Engineer: How does a small helical binder cover exposed aromatic rings while also satisfying the polar groups around them? That is the problem at this site on an immunoglobulin V-set domain-containing protein from Sparus aurata.

The target sequence, possibly one domain of the protein, is: LTALIHELFLPLGVGCEELSPDKNEESSLEDSTVTLSYTYSKQADSNDHFFWYQQYPGKPPEFLLYISGLNVTRPAESLKSDTKFSTKLSEEKRGVILQISSAAVTDSVVYYCAVSDFNSHDTENQIR

The starting minibinder, 63 residues long, is: PSREELERLMRRVRRLIEEVDLPEELREEARRQFPIAEGMSVDAAMRKLQKILRVIEIFESEQ

Modelled complex:
């Protein structure tokens, strides 16, 4: 008996100068937990607001989860009771992490993280 | 963006900061950030308020 184990690939979207993906793509086995991450150019504080998006081919990005620099989190309304996605800040608040449980073929789409800094006066958030 | 659009956005954001069920730390931050600094252009003021509004809206649809 040979069990076919499919490796899934989850691309991370291009970031901005302040927030970059740690890898351009993550790989995972089906049914495992996948960890995606971005690195922030500074230590996140109360003025920093992060947004995770998922984008299926040919469709606009869809909001998944919010997390602030104070670790306040909020899922999109459609995911309110869903435990598939979770987010957290890394140690010292320099990274933003998305965890995807029970990875499935339908999860092999693009993910990216955007940042909004209330103190910034330039156009730093270019992800719609 | 016009000055009229800015004034409408200001009224909306001011109202929502107080009416939406926000975590207290976020409400306090939004209150602190809401005032528009002297000399800020209409474009810059609009962008800042839209950043604040985007966060508030995540909590506005809580059911």
């Amino acid at each position: 008996l040979t069990a076919l184990i499919h490796e899934l690939f989850l691309p991370l979207g291009v970031g901005c100068e302040e927030l970059s993906p740690d890898k351009n793509e993550e790989s995972s086995l089906e049914d495992s937990t996948v960890t995606l991450s971005y690195t922030y150019s500074k230590q996140a504080d109360s003025n920093d607001h992060f947004f995770w998006y998922q984008q299926y081919p040919g469709k606009p990005p869809e909001f998944l989860l919010y997390i602030s620099g104070l670790n306040v989190t909020r899922p999109a309304e459609s995911l309110k009771s869903d435990t598939k996605f979770s987010t957290k800040l890394s140690e010292e608040k320099r990274g933003v992490i998305l965890q995807i449980s029970s990875a499935a073929v339908t999860d092999s789409v693009v993910y990216y993280c955007a940042v909004s800094d209330f103190n910034s006066h330039d156009t730093e958030n270019q992800i719609r | 963006p016009s000055r009229e659009e800015l004034e409408r956005l200001m009224r909306r954001v001011r109202r929502l900061i107080e009416e939406v069920d926000l975590p207290e730390e976020l409400r306090e931050e939004a209150r602190r950030q809401f005032p528009i600094a002297e000399g800020m252009s209409v474009d810059a003021a609009m962008r800042k308020l839209q950043k604040i509004l985007r966060v508030i809206e995540i909590f506005e649809s809580e059911q």

Analyst: The target's strands present F51, F63 and Y66 near H49 and R74, while a loop supplies F118. The binder meets them with helices 2 and 3. Every structure and binding effect here comes from computation rather than measurement.

Engineer: What does K51S do in the binder's helix 3?

Analyst: It is predicted to diminish binding. The lysine packs against target F118 and hydrogen-bonds to the backbone of D117 and S120. Serine bonds to S116 instead, and binder R54 loses its bond to target Y53. Despite new contacts from helix 2, the shorter reach probably costs too much. The starting design remains the parent sequence.

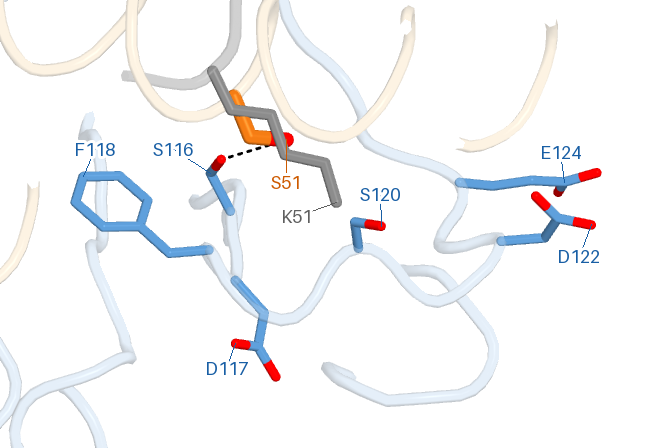
K51S near target S116, D117, F118 and S120, with the old side chain gray, the new one orange and target residues blue. Each close-up shows one of several predicted models, with close polar atoms joined by dashes; the text goes by what most predictions agree on, which may be fewer bonds.

Engineer: And I58V+E62Q, further along that helix?

Analyst: The modelled interface improves, and this becomes the parent sequence. Valine keeps isoleucine's contacts with target F51, F63, Y66 and R74, and adds a backbone hydrogen bond to R74. Residue 62 trades its salt bridge with R74 for packing against E77. The smaller valine may seat the helix better, but this step cannot separate the mutations.

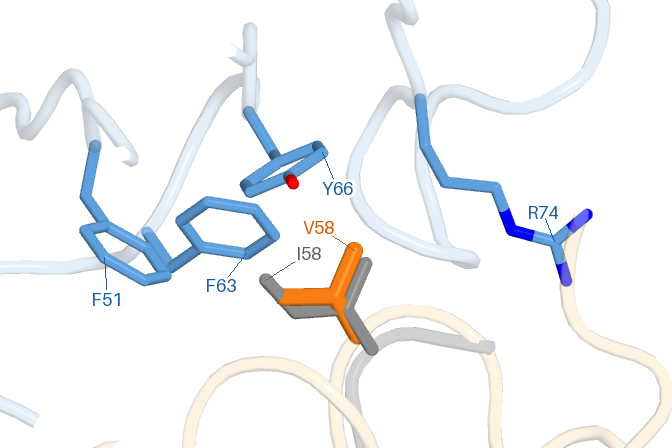
I58V beside target F51, F63, Y66 and R74.

Engineer: What about E29V in helix 2?

Analyst: Predicted affinity is higher, so V29 joins the parent sequence. Glutamate's hydrogen bond to target H49 goes, as does the backbone bond from binder V58 to R74. Valine still touches F118 and adds S46. A nonpolar group plausibly suits the aromatic ring better than a carboxylate, which is costly to strip of water.

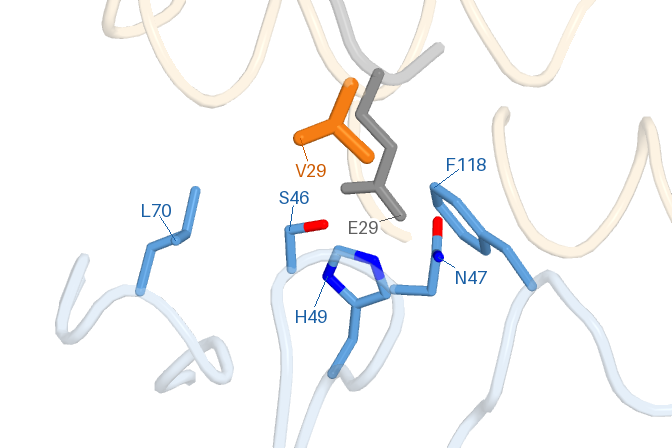
E29V among target S46, H49 and F118.

Engineer: How does L26I+V58A fare?

Analyst: It is predicted to bind much more weakly. In helix 2, residue 26 moves from grazing target H49 and Y66 to packing on V72. Alanine at 58 keeps F63 and Y66 but loses F51 and R74. It may underfill the aromatic patch, though L26I could contribute.

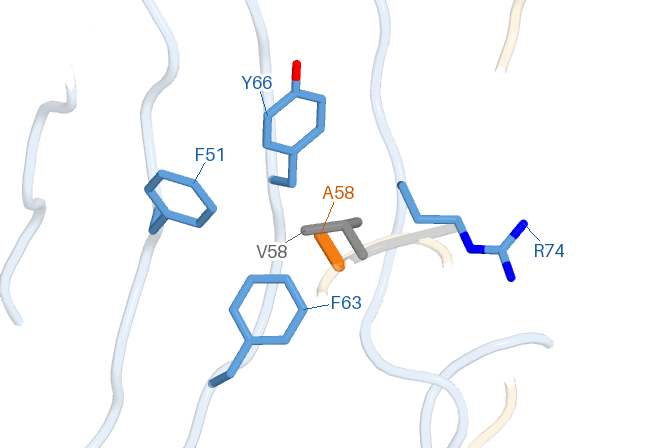
V58A with target F51, F63, Y66 and R74.

Engineer: What happens with V58Y?

Analyst: The modelled interface deteriorates sharply. No reliable binding arrangement emerges, so the new contacts are unknown. Valine already sits against three target rings and R74, and there may be no room for tyrosine.

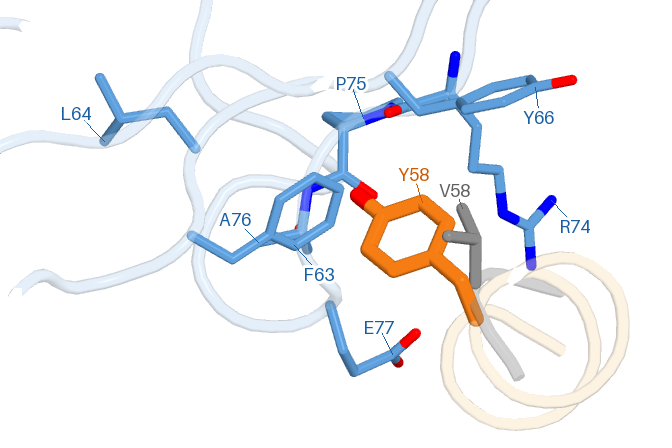
V58Y laid onto the parent's pose, near target F63, Y66 and R74.

Engineer: What does Q33L do in helix 2?

Analyst: Predicted affinity is far lower. Glutamine hydrogen-bonds to target N47 and N119 while resting against F118. Leucine touches F118 and T123 but cannot make those bonds. The binder shifts, gaining a salt bridge from its D21 to target R74 while losing packing at V72, S46 and F51. A polar group at 33 may help hold it in place.

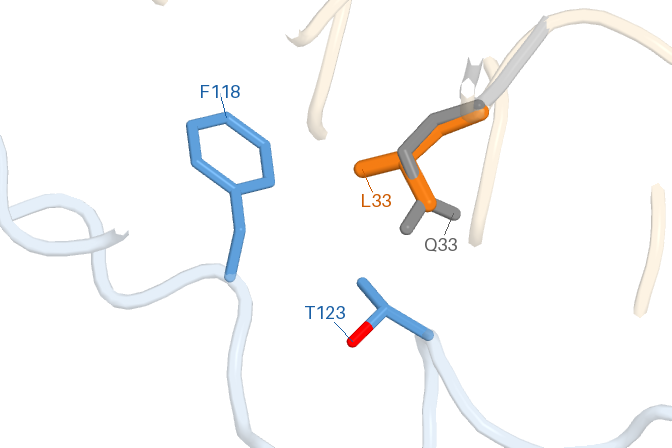
Q33L by target F118 and T123, with the old binder laid onto the new pose.

Engineer: And the combination Q33L+V58L?

Analyst: It is predicted to diminish binding greatly. The binder docks differently, with L33 touching only target F118, and L58 keeping F51 and F63 but losing Y66 and R74. Since Q33L alone is already damaging, the effect of L58 is unclear.

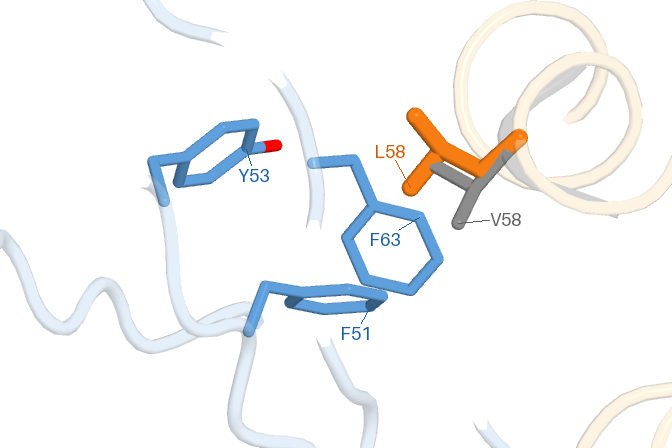
V58L near target F51, Y53 and F63, with the old binder laid onto the new pose.

Engineer: How about F59I in helix 3?

Analyst: This variant is predicted to bind far more weakly. Phenylalanine lies against target Y66, V72 and R74, whereas isoleucine yields no dependable pose. A flat ring can pair with both tyrosine and arginine, which a branched aliphatic chain probably cannot match.

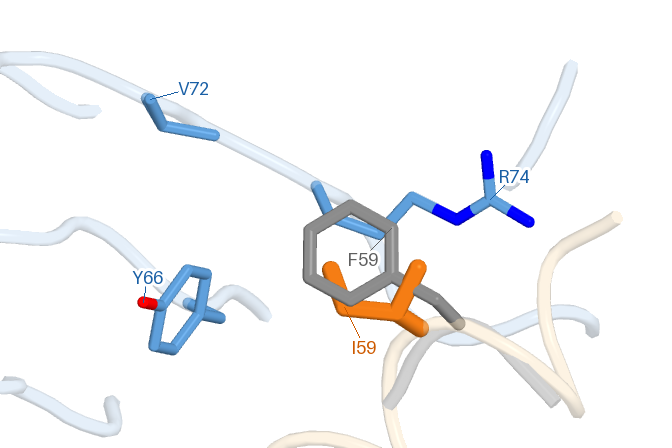
F59I laid onto the parent's pose, beside target Y66, V72 and R74.

Engineer: What comes of L26V+Q62M?

Analyst: The modelled interface deteriorates severely, and the binder's placement becomes uncertain. Binder L26 only brushes target H49 and Y66, and Q62 hardly reaches E77, so those contacts explain little. L26 might support the binder's own fold, but neither mutation is isolated.

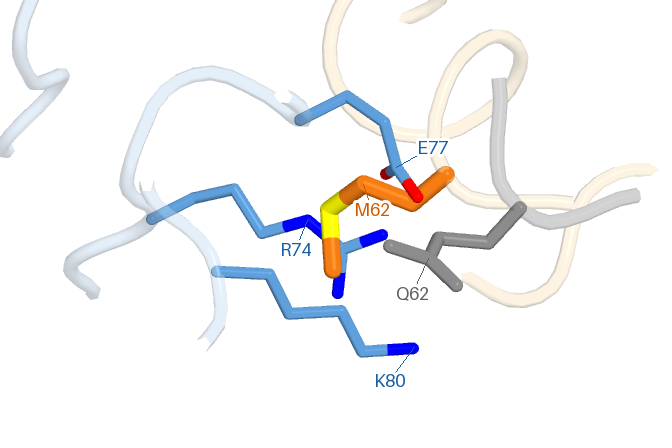
Q62M laid onto the parent's pose, near target R74, E77 and K80.

Engineer: And K51V+R54L, both in helix 3?

Analyst: Predicted affinity is much lower. V51 packs on target S116 and F118, and L54 retains F51, but the hydrogen bonds to the D117 backbone and Y53 disappear. Both original side chains offer a long carbon stem with a polar tip, and the stem alone seems insufficient for at least one.

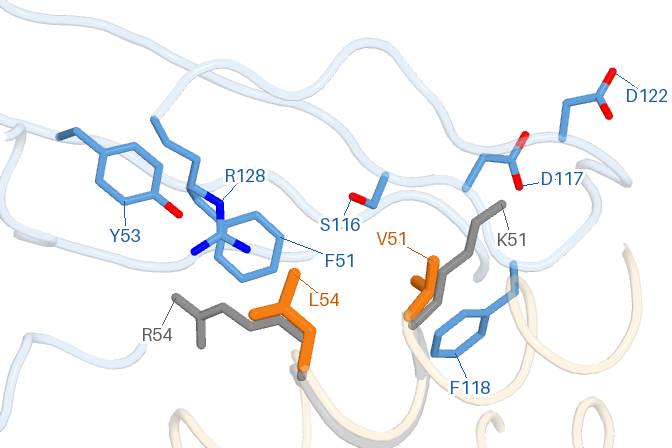
K51V+R54L with target F51, Y53, S116, D117 and F118.

Engineer: What is the effect of F59E?

Analyst: It is predicted to weaken binding drastically, leaving no credible pose. Glutamate could in principle pair with target R74, but it gives up the ring's broad contact with Y66, V72 and R74. Together with F59I, this suggests a need for an aromatic face.

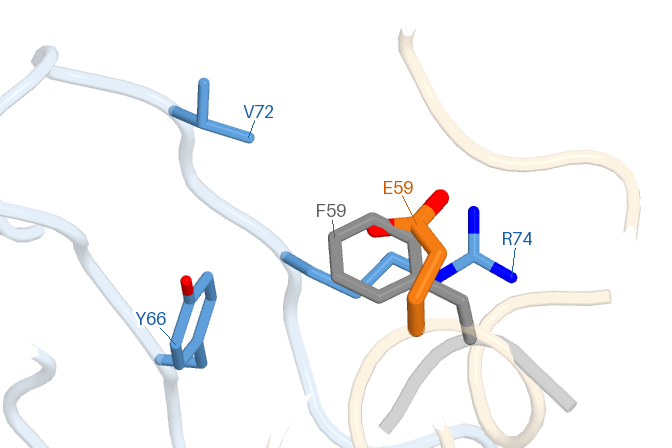
F59E laid onto the parent's pose, next to target Y66, V72 and R74.

Engineer: How does K51Y turn out?

Analyst: The modelled interface deteriorates badly. Tyrosine keeps the contacts with target D117 and F118 and adds S116 and H121. However, the binder shifts, and although it gains bonds to R74, its P23, V29 and Q33 lose target V72, S46 and N47, respectively. The rigid ring may fit only by displacing the rest.

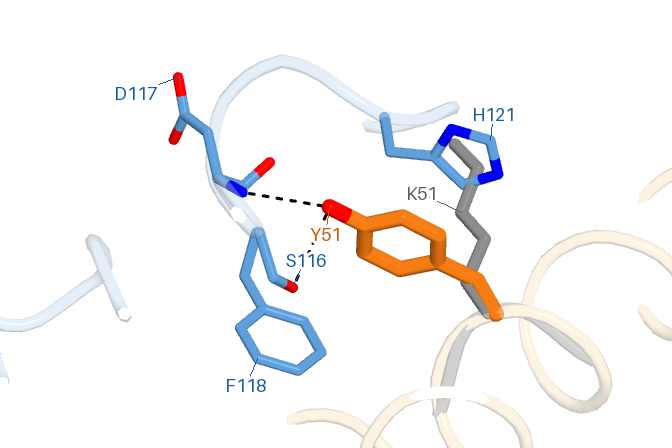
K51Y among target S116, D117, F118 and H121, with the old binder laid onto the new pose.

Engineer: What about E25Y in helix 2?

Analyst: Predicted affinity falls steeply. Glutamate packs against target L70 and V72, presumably through its carbon stem, while the tyrosine variant has no trustworthy placement. Bulk may be the problem, but the contacts do not establish that.

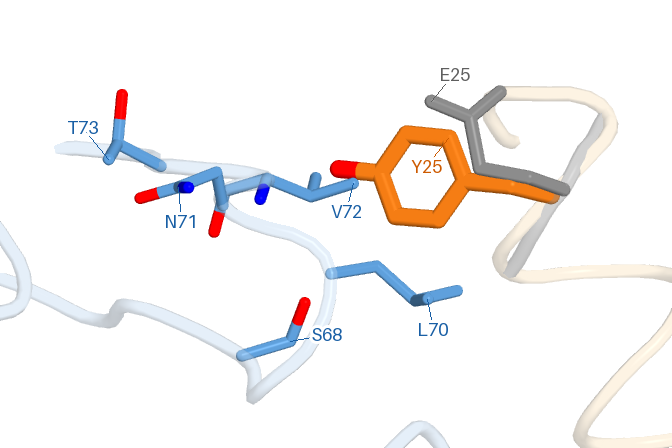
E25Y laid onto the parent's pose, by target L70 and V72.

Engineer: And Q33W+K51L?

Analyst: The pair is predicted to bind much more weakly, with no convincing pose. It removes the side chains that bond to target N47, N119 and the D117 backbone. That may leave the loop around F118 poorly anchored, though either mutation could be responsible.

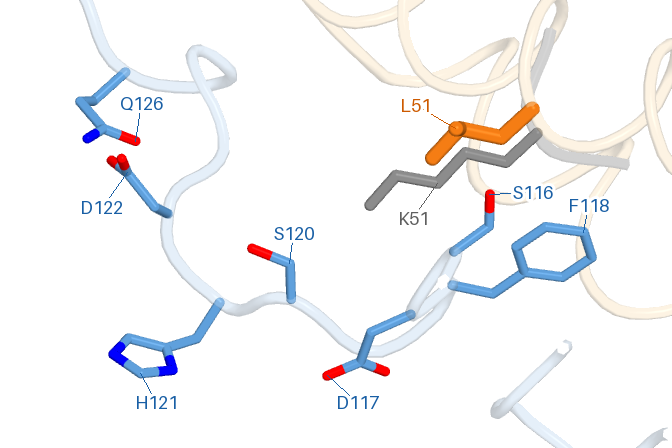
K51L near target S116, D117, F118 and S120.

Engineer: What happens when V29E+Q62E restores both glutamates?

Analyst: It is predicted to diminish binding. E29 regains its hydrogen bond to target H49 and keeps F118 but loses S46. E62 finds no stable partner, so the original salt bridge does not return. This agrees with the earlier preference for valine at 29.

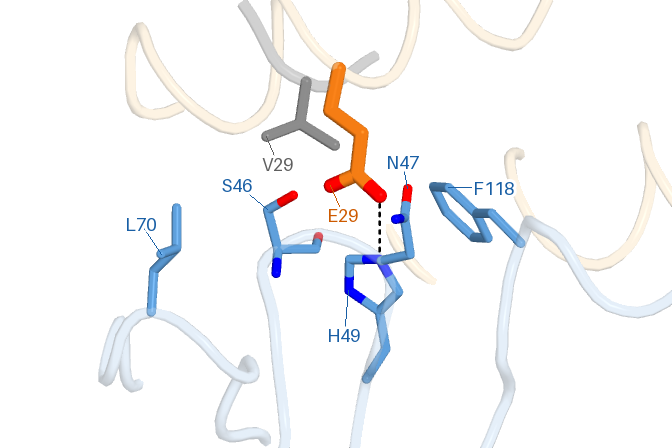
V29E among target S46, H49 and F118.

Engineer: How does P23Y+Q33Y do?

Analyst: Predicted affinity is essentially unchanged, and the parent sequence stays. Y23, in the loop before helix 2, keeps target V72 and adds hydrogen bonds to Y66 and S68. Y33 keeps F118 and bonds to D122 instead of N47 and N119. The binder shifts, and its E25 loses V72. Gains may offset losses, so glutamine's particular bonds seem replaceable in this combination.

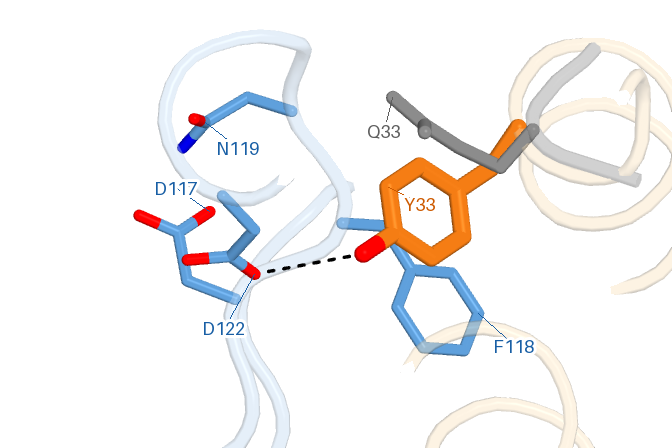
Q33Y near target F118, N119 and D122, with the old binder laid onto the new pose.

Engineer: And P23R in that loop?

Analyst: The modelled interface deteriorates greatly, and no position for the binder is well supported. Proline rests on target V72. Arginine's charge may suit that nonpolar spot poorly, whereas proline and tyrosine both offer a ring.

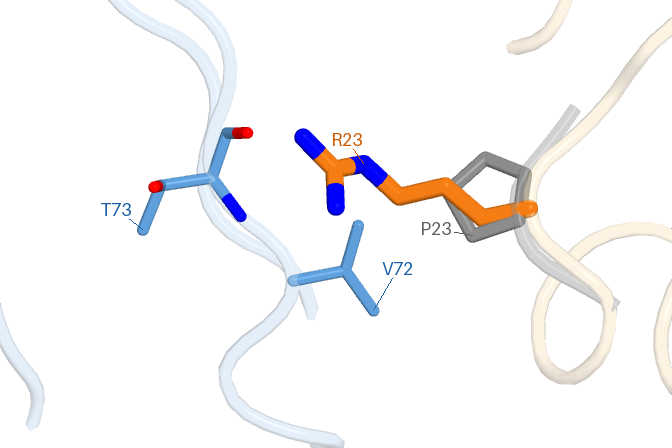
P23R laid onto the parent's pose, beside target V72 and T73.

Engineer: What does Q62E do alone?

Analyst: Predicted binding stays about level, so Q62 is retained. Glutamine scarcely touches target E77, and glutamate makes no lasting contact. This suggests that I58V drove the gain from I58V+E62Q, and V29E the loss from V29E+Q62E.

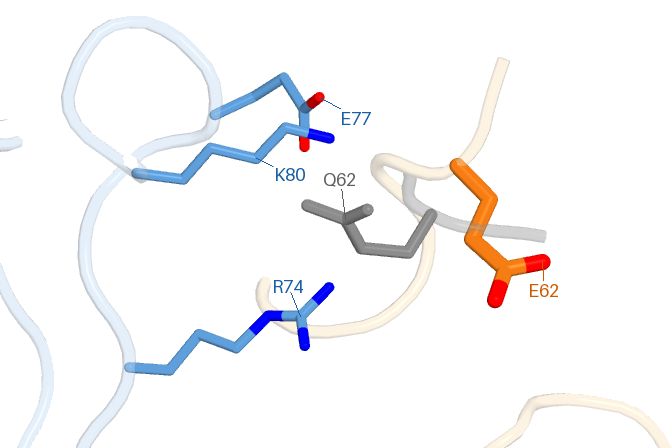
Q62E near target R74, E77 and K80.

Engineer: Which design comes out best overall?

Analyst: The one carrying E29V+I58V+E62Q, which has a confidently modelled interface and is predicted to bind far more tightly than the start.

Its sequence is: PSREELERLMRRVRRLIEEVDLPEELREVARRQFPIAEGMSVDAAMRKLQKILRVIEVFESQQ

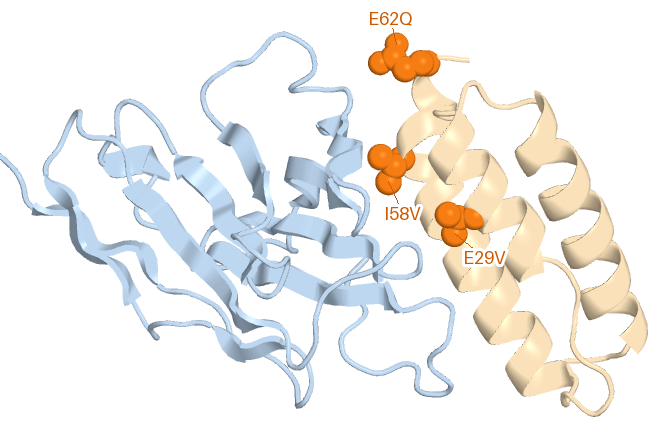
The final complex, with the target pale blue, the binder pale orange and side chains that differ from the start as orange spheres.

Engineer: So what does this target want from a binder?

Analyst: The predictions favor compact nonpolar side chains on its aromatic rings: binder V58 against target F51, F63 and Y66, and V29 against F118, supported by the unvaried I52 and V55. They favor an aromatic ring at binder 59, against target Y66, V72 and R74.

Around these, they favor side chains that both pack and hydrogen-bond, namely binder Q33 and K51 at the F118 loop, and possibly R54 at target Y53. Binder P23 and E25 cover target V72, while position 62 accepts glutamine or glutamate.

They disfavor glutamate at binder 29 or 59, tyrosine at 25, 51 or 58, serine at 51, leucine at 33 and arginine at 23. Extra local contacts seem to be worth little when they cost the fit elsewhere.